The target is a DUF985 domain-containing protein from Natrialba, possibly a single domain of it.

Target sequence: MPDANDWIERLGLEAHPEGGYYARTYAADAVIDGAHLPDRYDDDRPTATAIYYLLEADDFSAFHRLRSDEIWHFYRGDPLTLYVLDDGLETIELGRDRFQAVVHRDTWFAAELTRDGSDHGYALVGCTVTPGFHYDDFELAGPELADEYPHYGDLIVRLTRRANAVSDD

Starting nanobody, numbered sequentially: DVQLVESGGGVVQPGGSLRLSCVASGYGFSLIVFGWYRQAPGKEREKVAHIELDGYALYADSAKGRFTISRDESKNTVYLQMNSLRPEDTAAYYCRARSFYTRVTYWGQGTLVTVSS

All structures and binding outcomes here are predictions, with no measurements behind them.

Step 1 introduced L53Y and Y56L into the starting binder's CDR2, and predicted binding was far weaker. L53 had rested against target P17 and Y135, and Y56 against target R24 and A27. The variant had no reliable pose, so neither the added bulk nor the lost ring could be singled out.

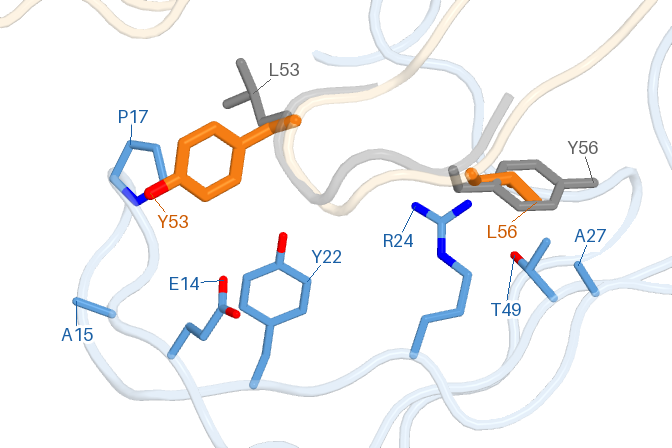
L53Y and Y56L near target P17, Y22, R24 and A27, with old side chains gray, new ones orange and target residues blue. Only one of the repeated predictions is pictured each time, with dashes for its possible hydrogen bonds; the discussion ignores those that don't recur across predictions.

Step 2 paired Y56L with F100G in CDR3, and the calculation strongly disfavored the result. Glycine removed a ring that had lain against target P17, Y135 and F138. The model could not place this variant with confidence, plausibly because both aromatic contacts were gone.

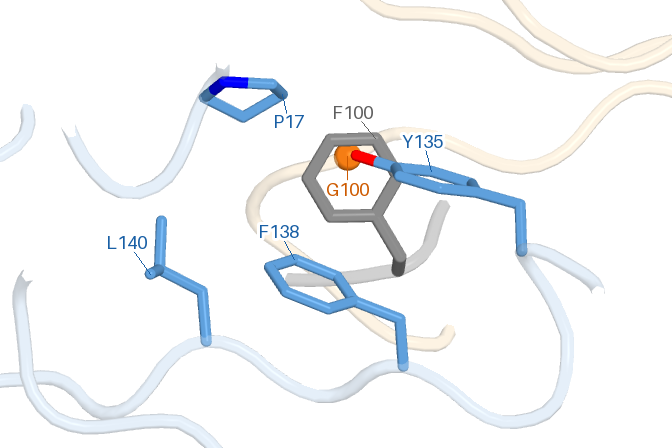
F100G beside target P17, Y135, F138 and L140.

Step 3, F34M in CDR1 with R103S in CDR3, gave a better predicted binder. R103 had touched target E139 but lay near the positive target R67; serine only grazed target F138 and E139. Relief of repulsion may have helped, although position 34, which made no lasting contact, could also have contributed. Binder R98 gained a hydrogen bond to the target's F138 backbone, while binder E52 lost its salt bridge to target R24. This variant became the baseline.

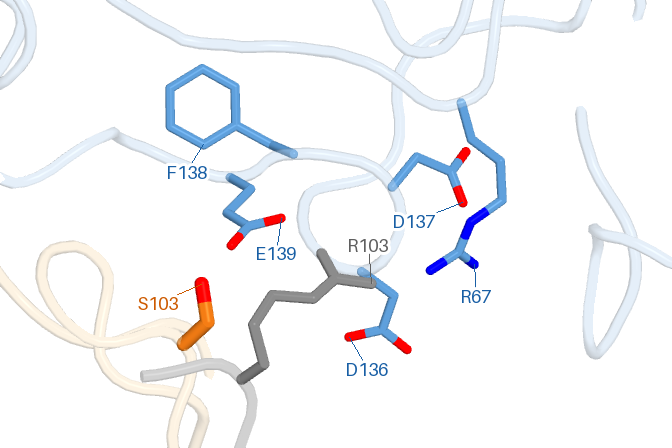
R103S beside target R67, F138 and E139.

In step 4, E52I and L53Y made the binder much less likely to bind, by the model. Isoleucine still touched target Y135 but could not reproduce glutamate's hydrogen bond to its backbone. Y53 bonded to target Y22 but gave up target P17, and the pose moved. The new bond apparently did not compensate.

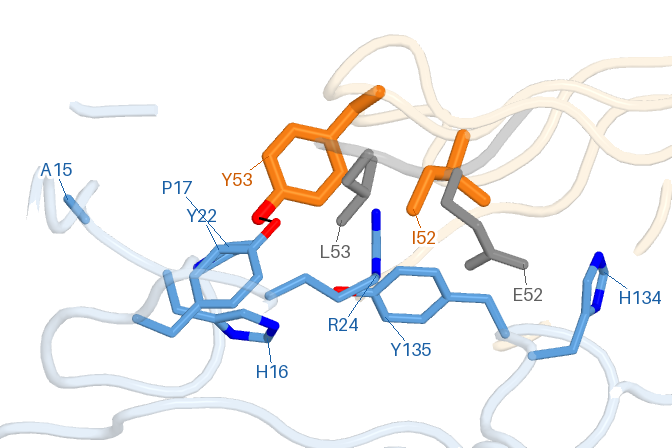
E52I and L53Y near target P17, Y22 and Y135.

With L53R and Y56E, step 5 was predicted to bind far more weakly. No dependable pose emerged. Charges had replaced side chains lying against target P17, Y135, R24 and A27, and charged groups are costly to bury, which may explain the loss.

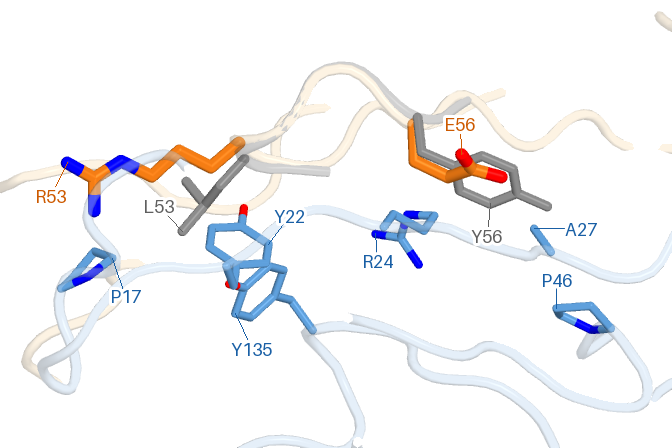
L53R and Y56E laid onto the baseline pose, near target P17, R24, A27 and Y135.

Step 6 combined D54T and F100I, producing a much poorer predicted binder. D54 had formed a salt bridge with target R24, and F100 had spanned target H16, P17, E18, Y135, F138 and L140. The variant's placement was uncertain, but threonine lacks the charge needed for that bridge.

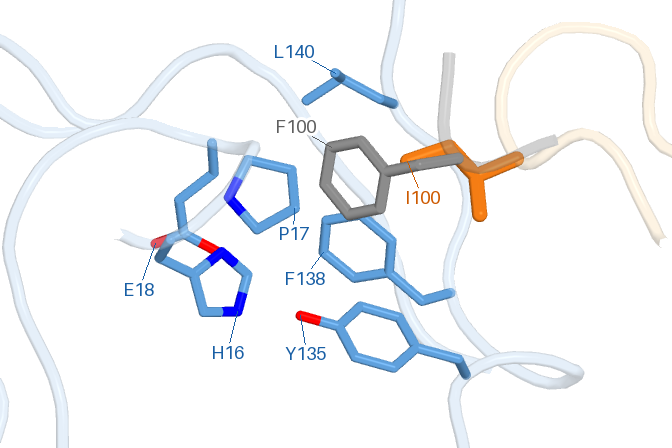
F100I among target H16, P17, E18, Y135, F138 and L140.

Step 7, H50P with Y56F, was disfavored by the calculation. F56 kept the contacts with target R24 and A27, suggesting that the ring sufficed for them. Proline scarcely reached target H134, where histidine had rested, and binder framework residue K47 lost its hydrogen bond to H134. Position 50 was therefore the likelier cause.

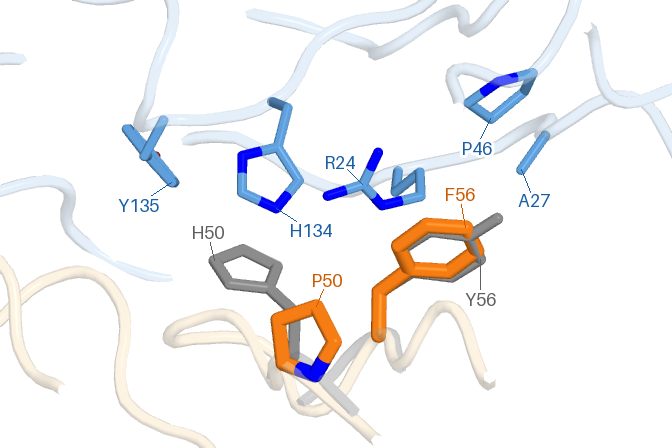
H50P and Y56F near target R24, A27 and H134.

After L53I and F100L in step 8, predicted binding was much weaker. I53 retained target Y135 but lost P17. L100 kept target P17, F138 and L140 but lost H16, E18 and Y135. The pose shifted, and the two mutations together seemed to loosen the fit around target P17 and Y135.

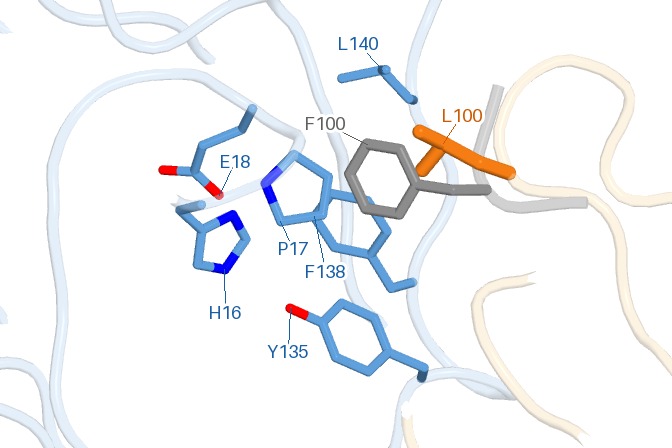
F100L near target P17, Y135, F138 and L140.

Step 9 joined S30I in CDR1 to F100L and was heavily disfavored by the calculation. S30 had brushed target P17, whereas isoleucine found no stable contact, and L100 again covered less surface. As the binder moved, its E52 lost the bond to the target's Y135 backbone and its L53 left Y135. These indirect losses may have mattered.

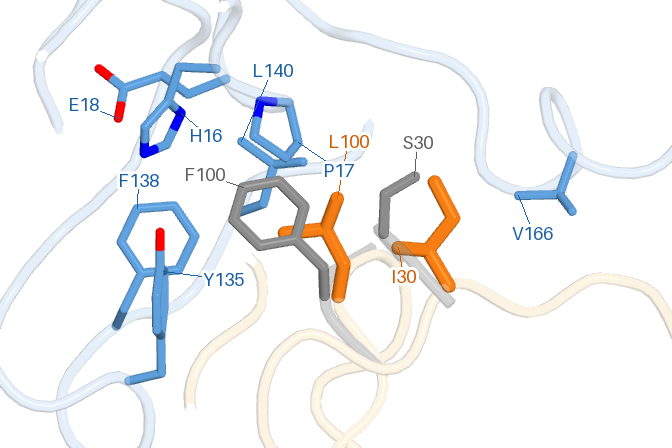
S30I and F100L with target P17, Y135, F138 and V166.

Step 10 made E52G and F100M, yielding a far poorer predicted binder. Glycine lost the hydrogen bond to the target's Y135 backbone. In an altered pose, M100 touched target P17 and L140 and formed a backbone hydrogen bond with L140, but missed the target's Y135 and F138 rings. Both replacements tried at position 52 had removed the same bond, hinting at its importance.

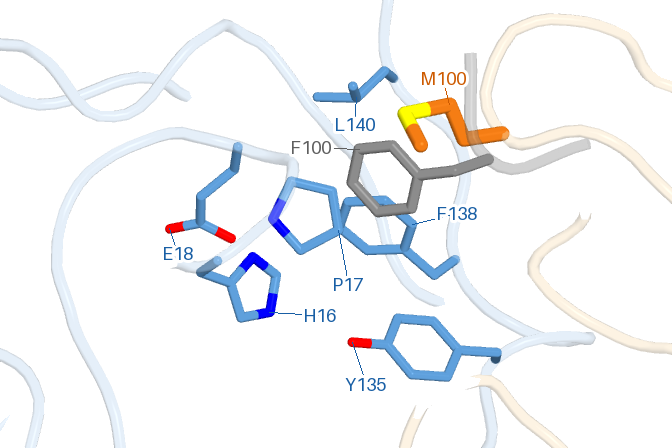
F100M near target P17, Y135, F138 and L140.

Y27R in CDR1 and L58Q in CDR2, in step 11, left the binder less likely to bind, by the model. Y27 had skimmed target A163 and L58 had leaned on target P46; neither replacement held a contact. The pose changed, and binder K47 lost contacts with target D43 and H134. Leucine probably suited the nonpolar proline ring better than glutamine did.

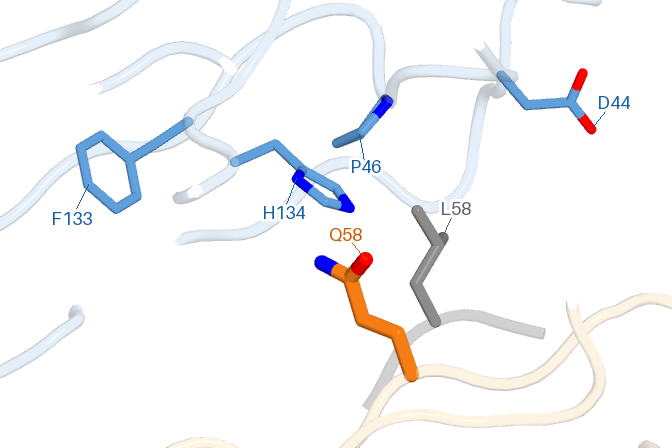
L58Q near target D44, P46 and H134.

Step 12 brought V33A in CDR1 and T105I in CDR3, and predicted binding was stronger. Alanine still touched target Y135, and position 105 had no persistent contact before or after. Binder I32 now reached target Y135 as binder F100 left it, while binder E52 and R98 formed salt bridges with target R24 and D136, respectively. A smaller residue 33 may have eased the fit, though neither mutation was tested alone. Both were carried into the baseline.

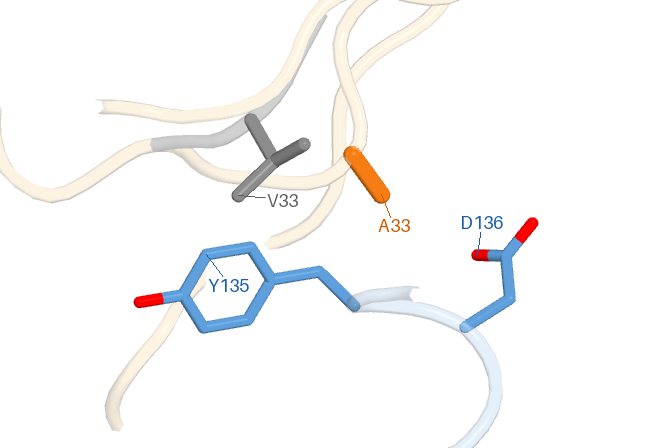
V33A beside target Y135 and D136.

The step 13 variant, F29Y with L58K, was predicted to bind much more weakly. F29 in CDR1 had made no regular contact, whereas L58 had lain against target P46. No trustworthy pose was found, but lysine, like glutamine earlier, was plausibly too polar for that spot.

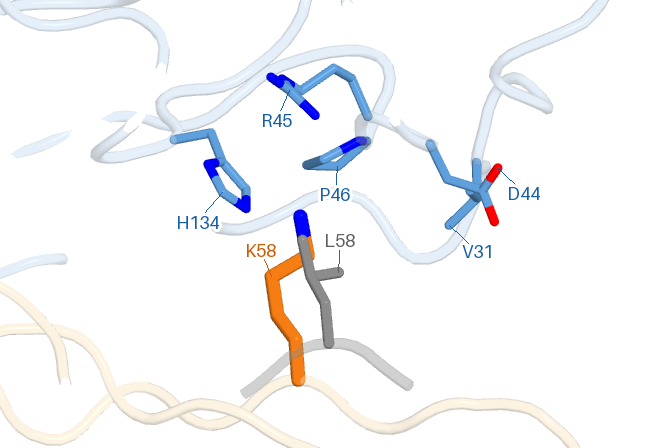
L58K near target R45, P46 and H134.

Step 14 combined F100L and V104T, and predicted binding was essentially unchanged. Leucine preserved contacts with target P17, F138 and L140, losing only E18, and position 104 stayed out of steady contact. The ring at 100 was thus dispensable here, so the losses in steps 8 and 9 may have reflected the accompanying mutations or the earlier baseline. Neither mutation was kept.

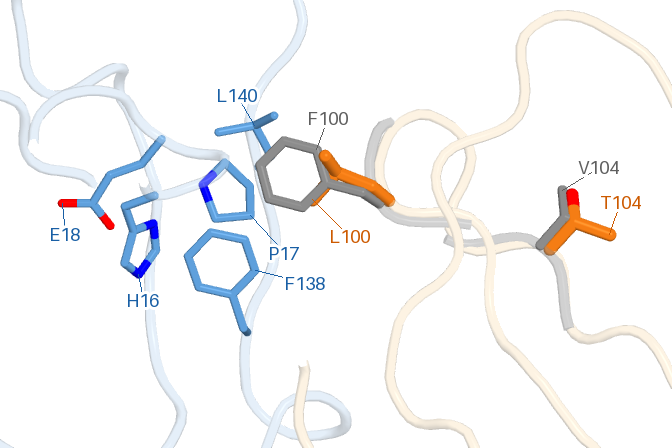
F100L and V104T, with target P17, E18, F138 and L140.

With I32L in CDR1 and Y106K in CDR3, step 15 was favored by the calculation. I32 had touched target Y135, but neither new residue engaged the target consistently. Binder F100 regained target Y135 and added a backbone hydrogen bond with L140, while binder R98 traded its salt bridge to target D136 for simple contact. Any benefit was presumably indirect, perhaps through the seating of CDR3. This design became the baseline.

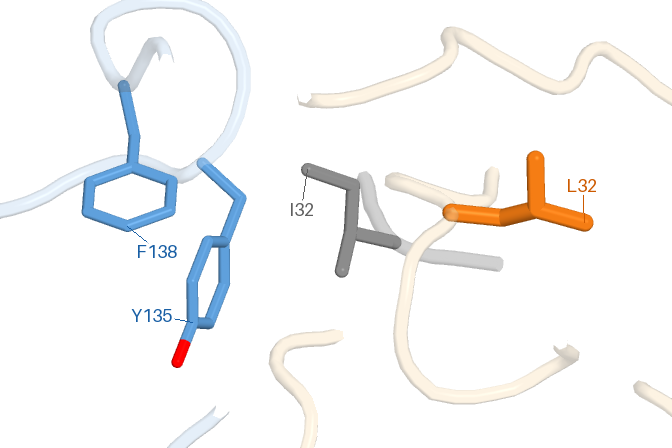
I32L near target Y135 and F138.

Step 16, D54T with R96Y, was far less likely to bind, by the model. The mutations removed the charges behind salt bridges from CDR2 to target R24 and from CDR3 to target D136. As with D54T in step 6, the pose was unresolved, consistent with a role for the aspartate, although it was never replaced alone.

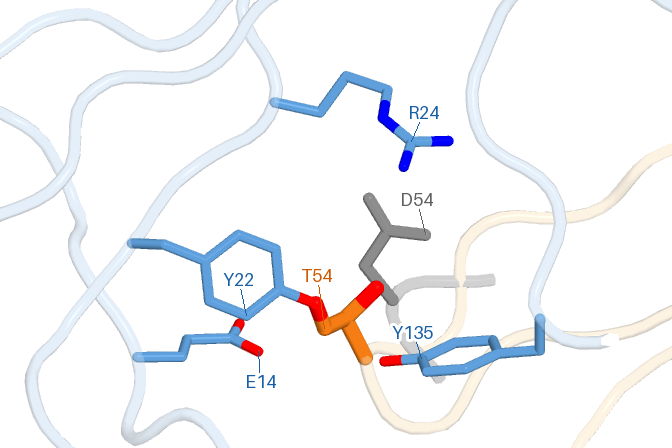
D54T near target Y22 and R24.

A33T and R98K made step 17 a poorer predicted binder. Threonine still met target Y135, and lysine kept arginine's hydrogen bonds to the target's Y135 and F138 backbone, adding one to D136. These contacts did not explain the decline. Losses elsewhere might have: binder H50 lost its bond to target H134, and binder F100 its backbone bond to target L140.

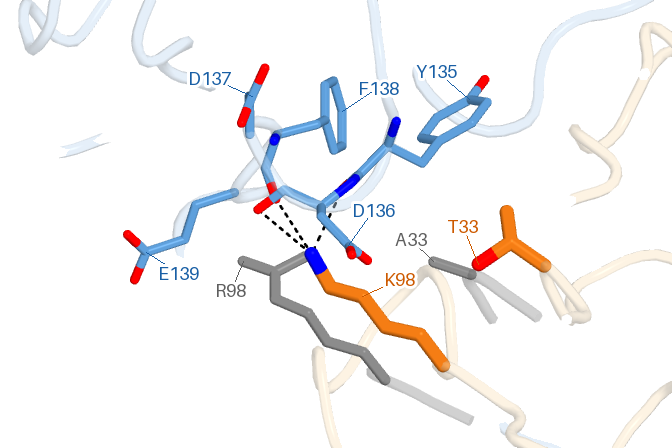
A33T and R98K beside target Y135, D136 and F138.

In step 18, Y27R and Y101P were predicted to bind far more weakly. Y101 in CDR3 had stretched across target L140, A141, R161, R162 and A163, whereas proline just grazed R162. Position 27 exchanged faint contacts with target A163 and V166 for one with S167. The pose shifted and binder F100 left target Y135 and F138, suggesting that the tyrosine had helped anchor the loop.

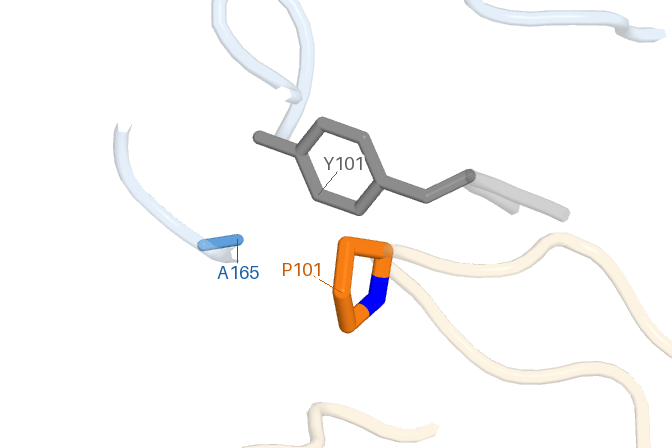
Y101P near target A165, with the old binder laid onto the new pose.

The best design was that of step 15, carrying I32L, V33A, F34M, R103S, T105I and Y106K. It was a far better predicted binder than the start, with a confidently modelled interface.

Final sequence: DVQLVESGGGVVQPGGSLRLSCVASGYGFSLLAMGWYRQAPGKEREKVAHIELDGYALYADSAKGRFTISRDESKNTVYLQMNSLRPEDTAAYYCRARSFYTSVIKWGQGTLVTVSS

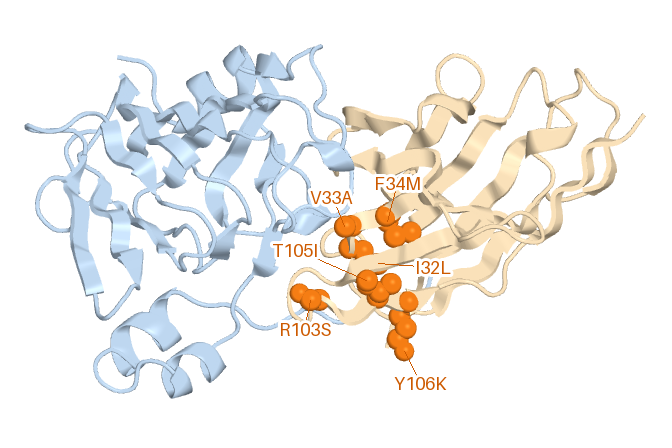
The final complex, with the target pale blue, the binder pale orange and side chains that differ from the start as orange spheres.

The predictions favor a binder that surrounds target Y135 and its neighbors, though paired mutations leave individual preferences tentative. In CDR2, they favor H50 bonding to target H134, E52 bonding to the Y135 backbone, and both E52 and D54 pairing with target R24. Nonpolar contacts come from binder L53 on target P17 and Y135, an aromatic residue 56 on target R24 and A27, and L58 on target P46. Framework K47 pairs with target D43.

In CDR3, the calculation favors R96 and R98 beside target D136, phenylalanine or possibly leucine at 100 against target P17, F138 and L140, and a broad Y101 reaching target R161 to A163. Small side chains appear to suit position 33, beside target Y135, and position 103, where serine bonds to target E139 without bringing another positive charge near R67. The changes to avoid, by these predictions, are removing the charges at binder 52, 54 or 96, reshaping L53, placing polar groups at 58, and putting proline at 50 or 101.